# A nanobody against a Streptomyces anti-sigma factor antagonist

The target was an anti-sigma factor antagonist from Streptomyces, or possibly one domain of it.

Target sequence: MGTTADLSQGYRVIRATGELDILTTPLLAGKLAEAQRGNRIPYLVADLTDVTFMDCTALGPLCTTRARCLDRTGWLRLVYSGRAVGLLLRAVDLTGAFPRYATVDAARQGVASAGCH

Starting nanobody: QVQLVESGGGLVQPGGSLRLSCAASGFSISNYWMNWYRQVPGQGLEWVTSIFTGDSTLYADSVKGRFTVSRDNPKSTVSLQMNSLKPEDTGVYYCMAQNSFDLSNFHWGQGTQVTVSS

This is the structural model for those sequences.
Amino acid sequence: MGTTADLSQGYRVIRATGELDILTTPLLAGKLAEAQRGNRIPYLVADLTDVTFMDCTALGPLCTTRARCLDRTGWLRLVYSGRAVGLLLRAVDLTGAFPRYATVDAARQGVASAGCH
Amino acid sequence: QVQLVESGGGLVQPGGSLRLSCAASGFSISNYWMNWYRQVPGQGLEWVTSIFTGDSTLYADSVKGRFTVSRDNPKSTVSLQMNSLKPEDTGVYYCMAQNSFDLSNFHWGQGTQVTVSS
């Protein structure tokens, strides 16, 4: 079922707020690991709308989780609206792997926001 | 042996400058994202700046315009030029290398003390 999720099977939302840094990243990693356990295809939305800052340590769990979801034909999609997350992803060339979704609804439907030009 | 060693810290008056250096041994920094963090008294670790493998840089808002990070891959060093220092910049400054091909692989230095005081 790849990129088109069967919403009858459900999806899971992992929400983070405030600062994602070396001190707080382990909480995010734990929530992501828990959300992808089980036999179901992992369709995960990481809602970072209220994240005010993100350093590069948070990219490890996000990339690991994305890879694991893709291995099981699922996906990990990110919702973010602030510049902090977008600037980091652009600086390390990860905007292709993590296109911006404006809302959780857009993420579950696979409707990404238009990129910058 | 993989090692990062920070140097250049010290005591400086407000408005002064310091230049920190981070020397890597046992590995090449060319494929590493290089970072500066600081431990501020009474607070946790705070990210200060990063310089990535493509030489793009990001700075914390609190240091933008005052701090400049640079890297010298042949010499395996990263530098942090700190200008217009303020008392709130006081802390232990750590260099951290994150492997761009293995984002769970980190190397940390032992830190260098920066004290900004009258």

The site was largely helical, running from target Cys56 through Cys63 and taking in a hydrophobic patch at Leu88, Ala91 and Val92. Nanobody CDR3 covered the first stretch and CDR2 the second, with Trp33 of CDR1 bridging them. The framework met the target's loop residues Ile22, Phe53 and Asp55.

All structures and binding effects here were predicted, and none was measured. Numbering is sequential along each chain, with no antibody scheme applied. Each round edited the parent sequence, meaning the best nanobody up to then.

## The hydrophobic center

In round 1, with W33R, F52I, Q98L and L103I, predicted binding got far worse. The model could not place the nanobody reliably. Binder Trp33 had covered target Cys56, Leu59 and Val92, so arginine probably brought charge to a nonpolar surface, while Ile52 gave up a ring that had rested against Leu88, Ala91 and Val92.

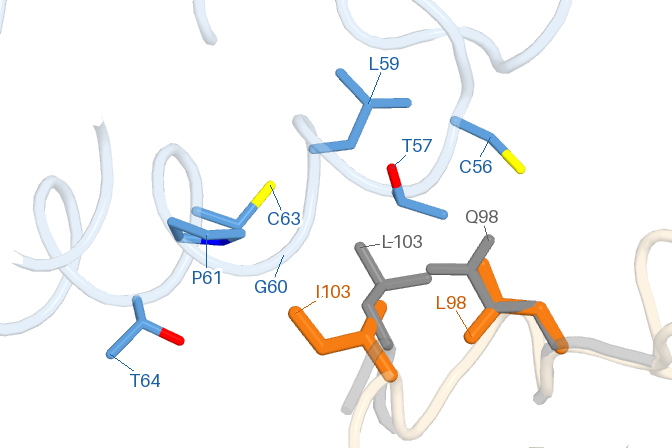
L103I and Q98L overlaid on the parent pose near target Cys56, Leu59 and Cys63, with old side chains gray, new ones orange and target residues blue. Throughout, dashed lines are the polar contacts of just the one model drawn; the text counts only contacts that most of the models share.

The round 2 variant, N35F, F52Y, L58Y and F106Y, was predicted to bind far less avidly than the parent sequence. No dependable pose emerged. Binder Phe52 and Leu58 had shared target Leu88 and Ala91, where tyrosines may have added unwelcome bulk and hydroxyl groups.

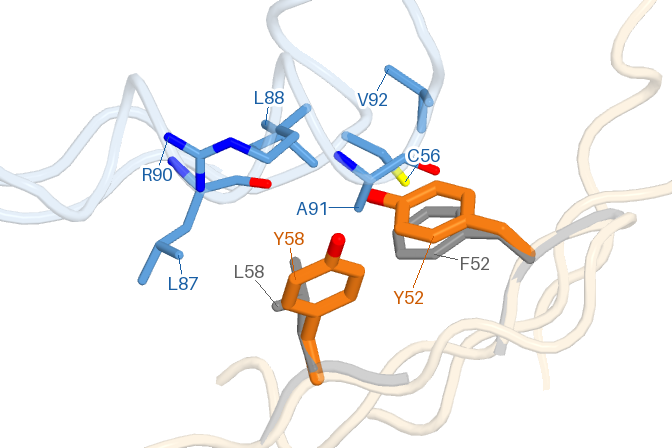
F52Y and L58Y overlaid on the parent pose beside target Leu88, Ala91 and Val92.

Applied in round 3, S56N, L58I, L103D and F106Y strongly disfavored modelled binding, and the pose was again uncertain. Binder Leu103 had lain against target Leu59, Gly60 and Cys63, which offered no charge to balance an aspartate. The serine that hydrogen-bonded to the target's Ala91 backbone was also replaced.

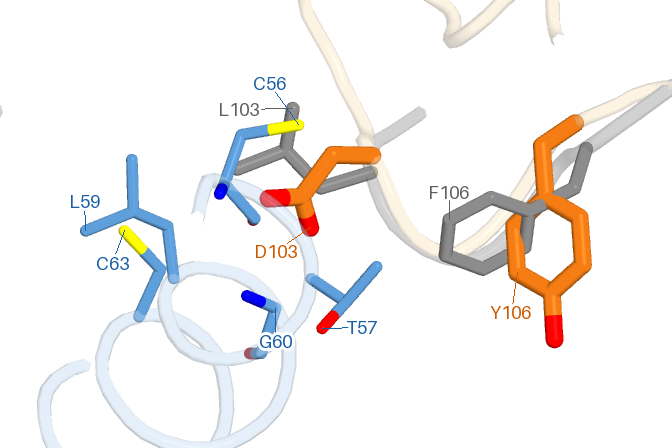
L103D and F106Y overlaid on the parent pose near target Thr57, Leu59 and Cys63.

## CDR3 along the Cys56 helix

Round 4 evaluated Q98L, S100A, S104F and F106M, and the result was a tighter predicted binder. Binder Ser104 had made no lasting contact, whereas Phe104 lay across target Gly60, Pro61 and Thr64. Glycine leaves a helix face open to a flat ring, and proline pairs well with aromatics, so this plausibly drove the gain, though it was not tested alone. Binder Leu98 and Met106 kept their predecessors' contacts with target Cys56 and Thr57, and Ala100 made none. All four edits entered the parent sequence.

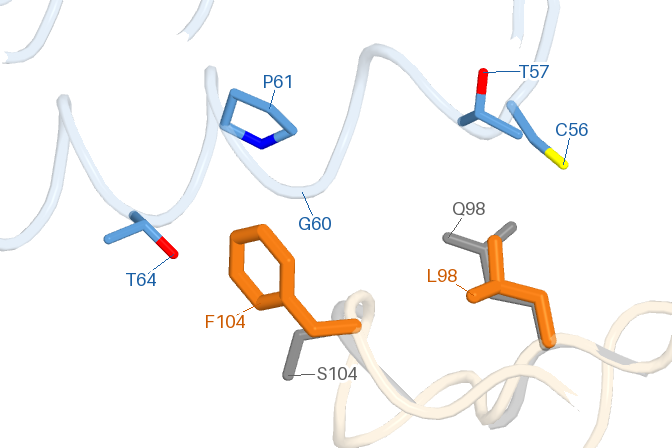
Q98L and S104F beside target Cys56, Gly60, Pro61 and Thr64.

With M34V, L98I, F104S and M106K in round 5, predicted binding fell sharply. Binder Ser104 lost the ring's contacts, Lys106 left target Thr57, and Ile98 only grazed Cys56 and Thr57. Binder Leu58 also lost a contact with target Leu87. CDR3 appeared to have shed much of its nonpolar grip.

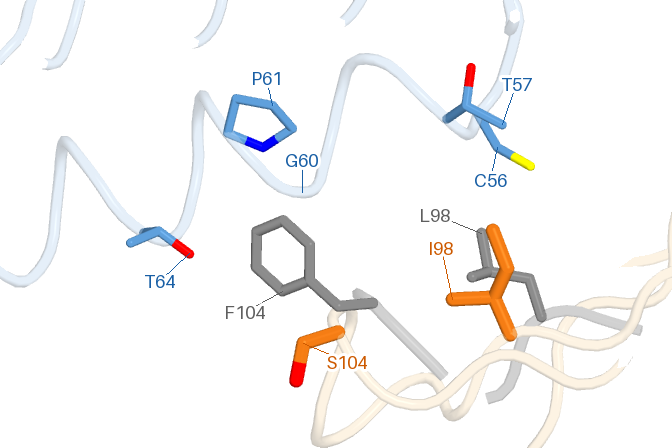
F104S and L98I near target Cys56, Gly60, Pro61 and Thr64.

The G54D, L98M, N99D and F104G variant of round 6 was expected to bind much less avidly than the parent sequence. Its position on the target was unresolved. Glycine left no side chain to cover target Gly60, Pro61 and Thr64. Binder positions 54 and 99 had no stable contacts, so any effect of theirs was unexplained.

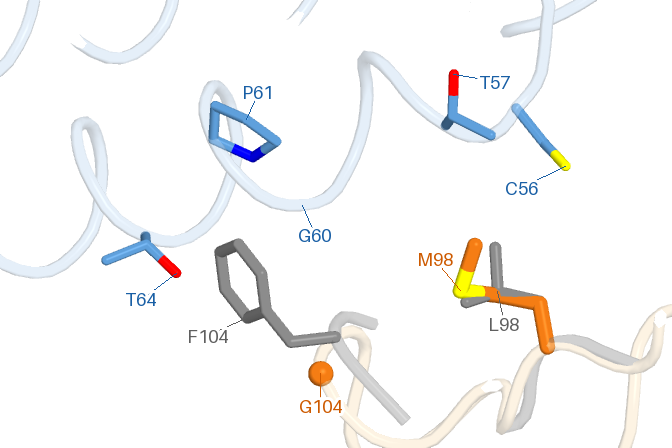
F104G and L98M overlaid on the parent pose near target Cys56, Gly60 and Pro61.

In round 7, D55G, S56T, F104S and M106F disfavored predicted binding. Binder Phe106 still reached target Thr57, but Ser104 left the neighboring helix surface uncovered. Binder Thr56 touched target Ala91 without serine's hydrogen bond, so the cost may have come from both CDR2 and CDR3.

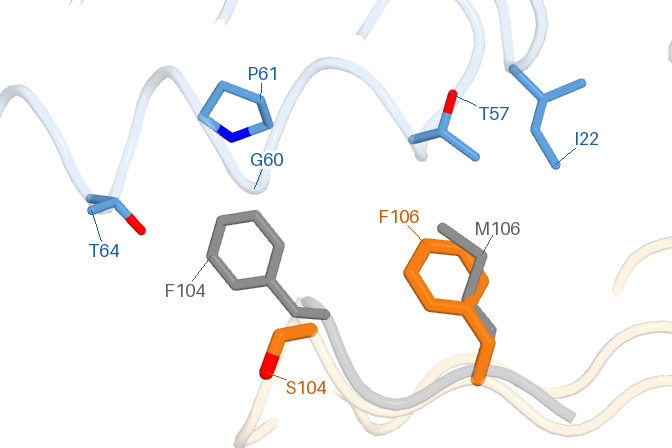
F104S and M106F near target Thr57, Gly60, Pro61 and Thr64.

## CDR1 and CDR2 at the Ala91 patch

Round 8 tested W33V, F52L, S56L and L58Y, giving a far looser predicted binder. No trustworthy pose was found. Valine and leucine kept binder positions 33 and 52 hydrophobic, but probably could not fill the space the rings had occupied around target Val92. Leucine at binder position 56 had no hydroxyl to offer target Ala91.

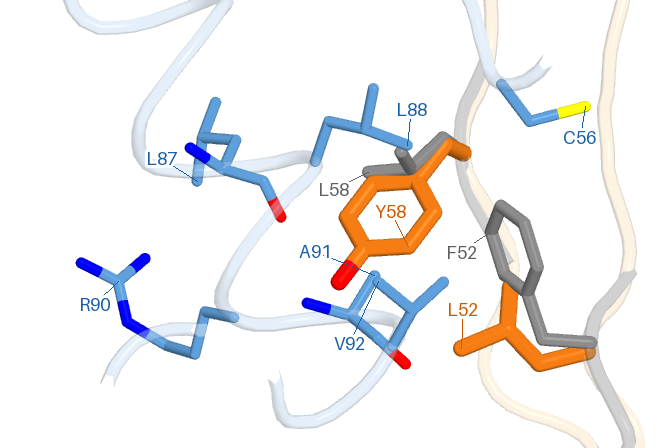
L58Y and F52L overlaid on the parent pose near target Leu87, Leu88, Ala91 and Val92.

When it came to W33M, L58V, M96H and F104Q in round 9, modelled binding got much worse. The complex could not be placed with confidence. The edits removed rings from both target helices and shortened the binder leucine that had reached target Leu87, Leu88 and Ala91. Binder Met96 had only brushed target Thr57.

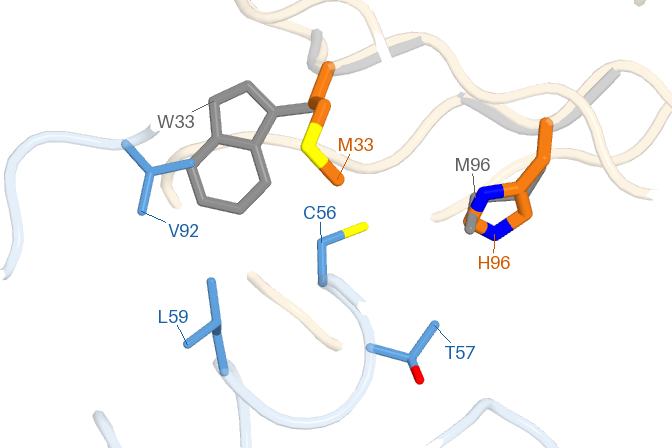
W33M and M96H overlaid on the parent pose near target Cys56, Thr57, Leu59 and Val92.

## The CDR loops around the contact surface

The round 10 variant, S30R, N99D, F101A and N105L, was predicted to bind more avidly than the parent sequence. None of these binder positions held a stable target contact before or after, so contacts did not explain the gain. A change in the preferred shape of CDR3 was one possibility. All four edits were carried forward.

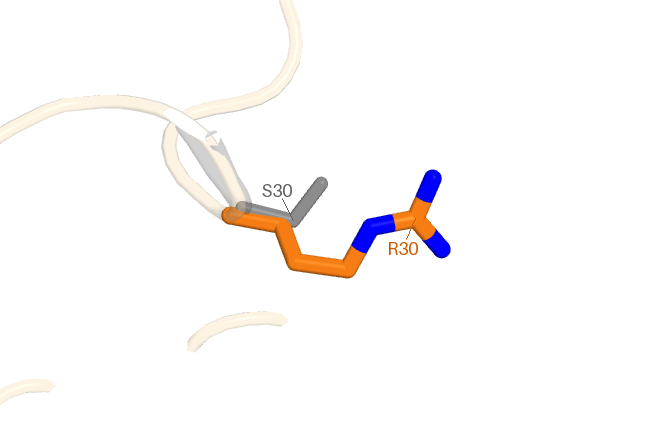
S30R, with no target residue close enough to be drawn.

## Both helical faces

Applied in round 11, F52L, S56K, L58R and F104L heavily disfavored predicted binding. The model settled on no reliable arrangement. Lysine and arginine probably suited the nonpolar patch at target Leu87, Leu88 and Ala91 poorly, and both phenylalanines gave way to smaller leucines.

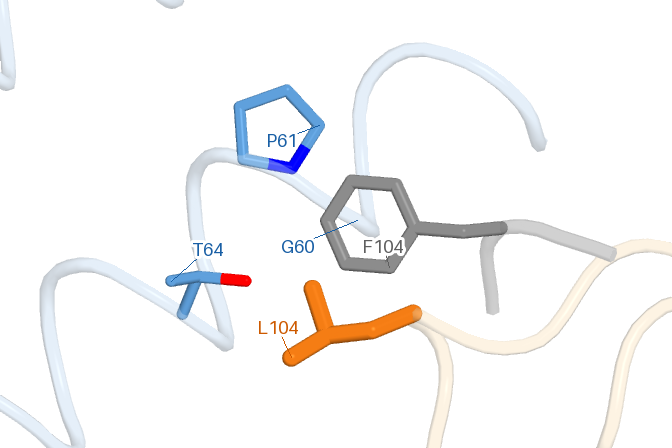
F104L beside target Gly60, Pro61 and Thr64.

Round 12 examined N35F, F52L, S56K and F104L, and produced a much looser modelled binder. The pose was uncertain even with binder Leu58 retained, so the previous round's arginine was not needed for such a loss. Binder Asn35 had just skimmed target Cys56, and a ring there may have crowded the interface.

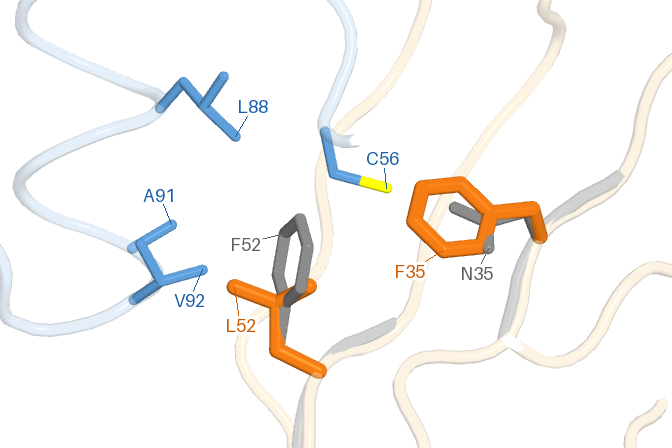
F52L and N35F overlaid on the parent pose near target Cys56, Leu88, Ala91 and Val92.

With L98M, A101D, F104L and M106I in round 13, predicted binding got worse. Binder Leu104 kept target Gly60 but missed Pro61 and Thr64, suggesting that shape mattered as well as hydrophobicity. Binder Met98 added target Thr57, while Ile106 lost the Ile22 and Thr57 contacts that methionine had in this parent. In CDR2, Phe52 slipped off target Leu88 and Ser56 lost its packing against Ala91.

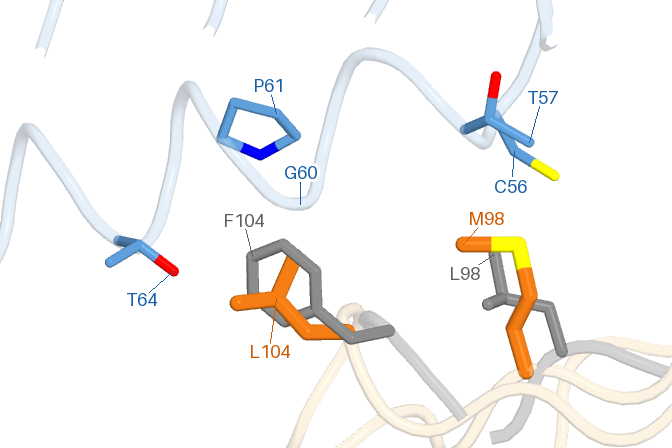
F104L and L98M near target Cys56, Thr57, Gly60 and Pro61.

The L98Q, A100S, F104D and L105A variant of round 14 was expected to bind far less avidly than the parent sequence. Binder Gln98 hydrogen-bonded to the target's Cys56 backbone, and Asp104 bonded to Thr64 while touching Gly60. These bonds apparently did not repay the cost of taking polar groups out of water and uncovering Pro61. Elsewhere, binder Phe52 traded target Leu88 for Cys56, Leu45 met Ile22 as Met106 left it, and Ser56 lost packing against Ala91.

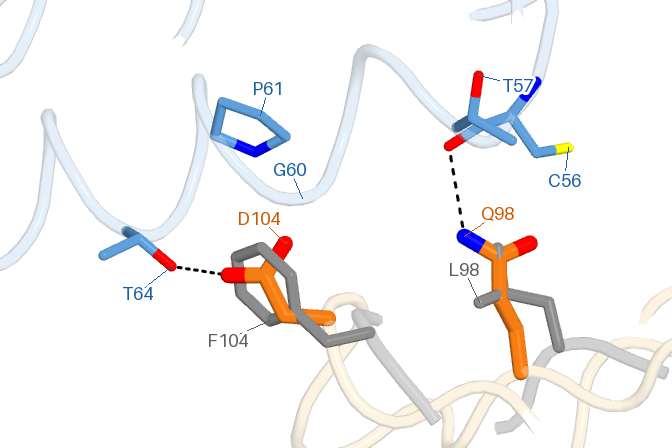
F104D and L98Q beside target Cys56, Gly60, Pro61 and Thr64.

In round 15, F52A, S56G, L103Q and F104K strongly disfavored computed binding. No credible pose remained. The edits stripped away CDR2 side chains facing target Ala91 and put polar ones where binder Leu103 and Phe104 had covered the surface around target Gly60, probably weakening the hold on both helices.

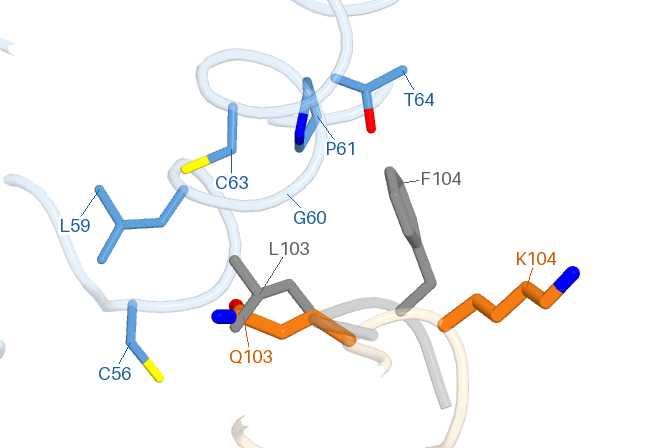
L103Q and F104K overlaid on the parent pose near target Leu59, Gly60, Pro61 and Cys63.

Round 16 evaluated S28N, L98M, F104G and M106I, yielding a looser predicted binder. Binder Met98 again touched target Cys56 and Thr57, but Gly104 and Ile106 made no lasting contact, and Phe52 lost target Leu88. A pose survived, suggesting that L98M and F104G alone did not account for its loss in round 6, although the parent differed.

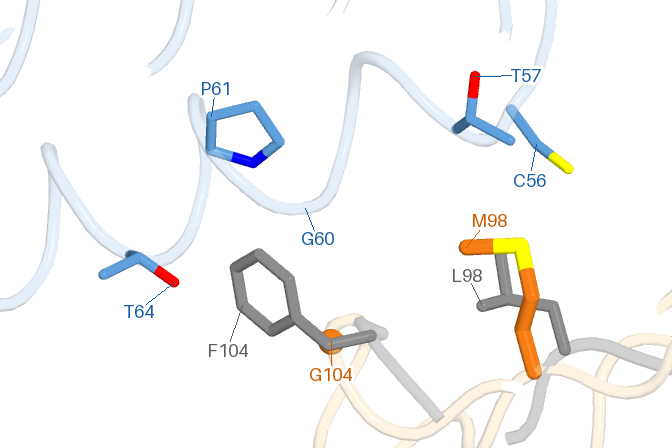
L98M and F104G near target Cys56, Thr57, Gly60 and Pro61.

As for M34I, D55G, S56Q and F104S in round 17, predicted binding declined. Much as in round 7, binder Gln56 touched target Ala91 without the backbone hydrogen bond, and Ser104 did not engage the helix. Binder positions 34 and 55 stayed out of steady contact.

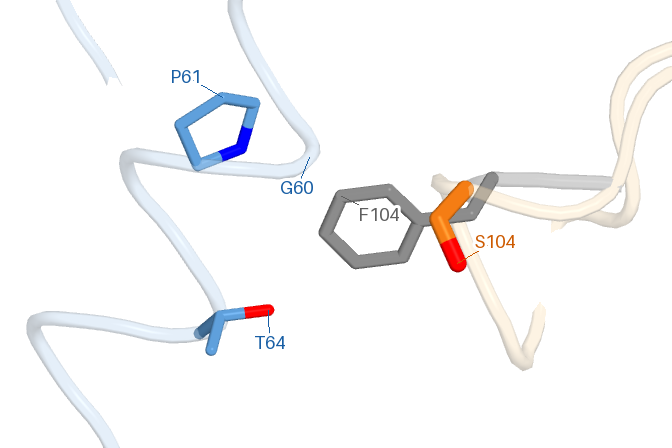
F104S beside target Gly60, Pro61 and Thr64.

## What the target favored

The best design came from round 10 and carried S30R, Q98L, N99D, S100A, F101A, S104F, N105L and F106M. It was predicted to bind far better than the starting nanobody, with a confidently modelled interface.

Final nanobody: QVQLVESGGGLVQPGGSLRLSCAASGFSIRNYWMNWYRQVPGQGLEWVTSIFTGDSTLYADSVKGRFTVSRDNPKSTVSLQMNSLKPEDTGVYYCMALDAADLFLMHWGQGTQVTVSS

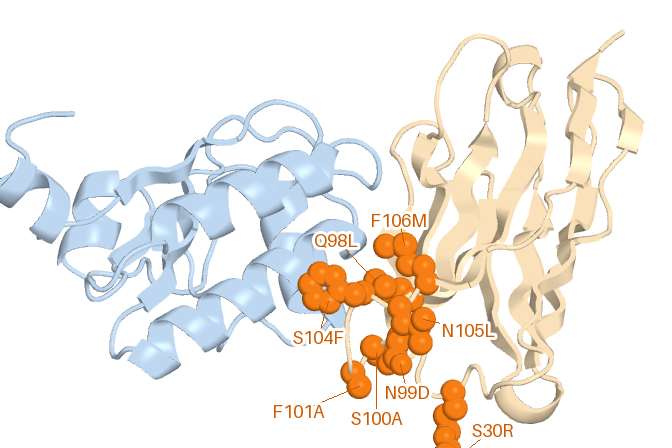
The final complex, with the target pale blue, the binder pale orange and side chains that differ from the start as orange spheres.

The predictions favored broad nonpolar coverage of both helices, though grouped edits left each residue's share uncertain. Binder Trp33 and Phe52 supplied large rings around target Val92, Leu58 covered Leu87, Leu88 and Ala91, and Leu103 covered Leu59, Gly60 and Cys63. Every variant that altered any of these binder positions lost a reliable pose.

In CDR3, the predictions favored phenylalanine at 104 over target Gly60, Pro61 and Thr64, leucine at 98 against Cys56, and flexible methionine at 106 reaching Ile22 and Thr57. Polar contacts were specific: binder Ser56 bonded to the target's Ala91 backbone and Tyr37 to target Asp55. Framework Trp47 and Trp108, never edited, covered the target's loops.

The predictions argued against shrinking the contact rings, putting charges on the nonpolar patches, placing isoleucine or lysine at binder position 106, or trading hydrophobic coverage for new hydrogen bonds.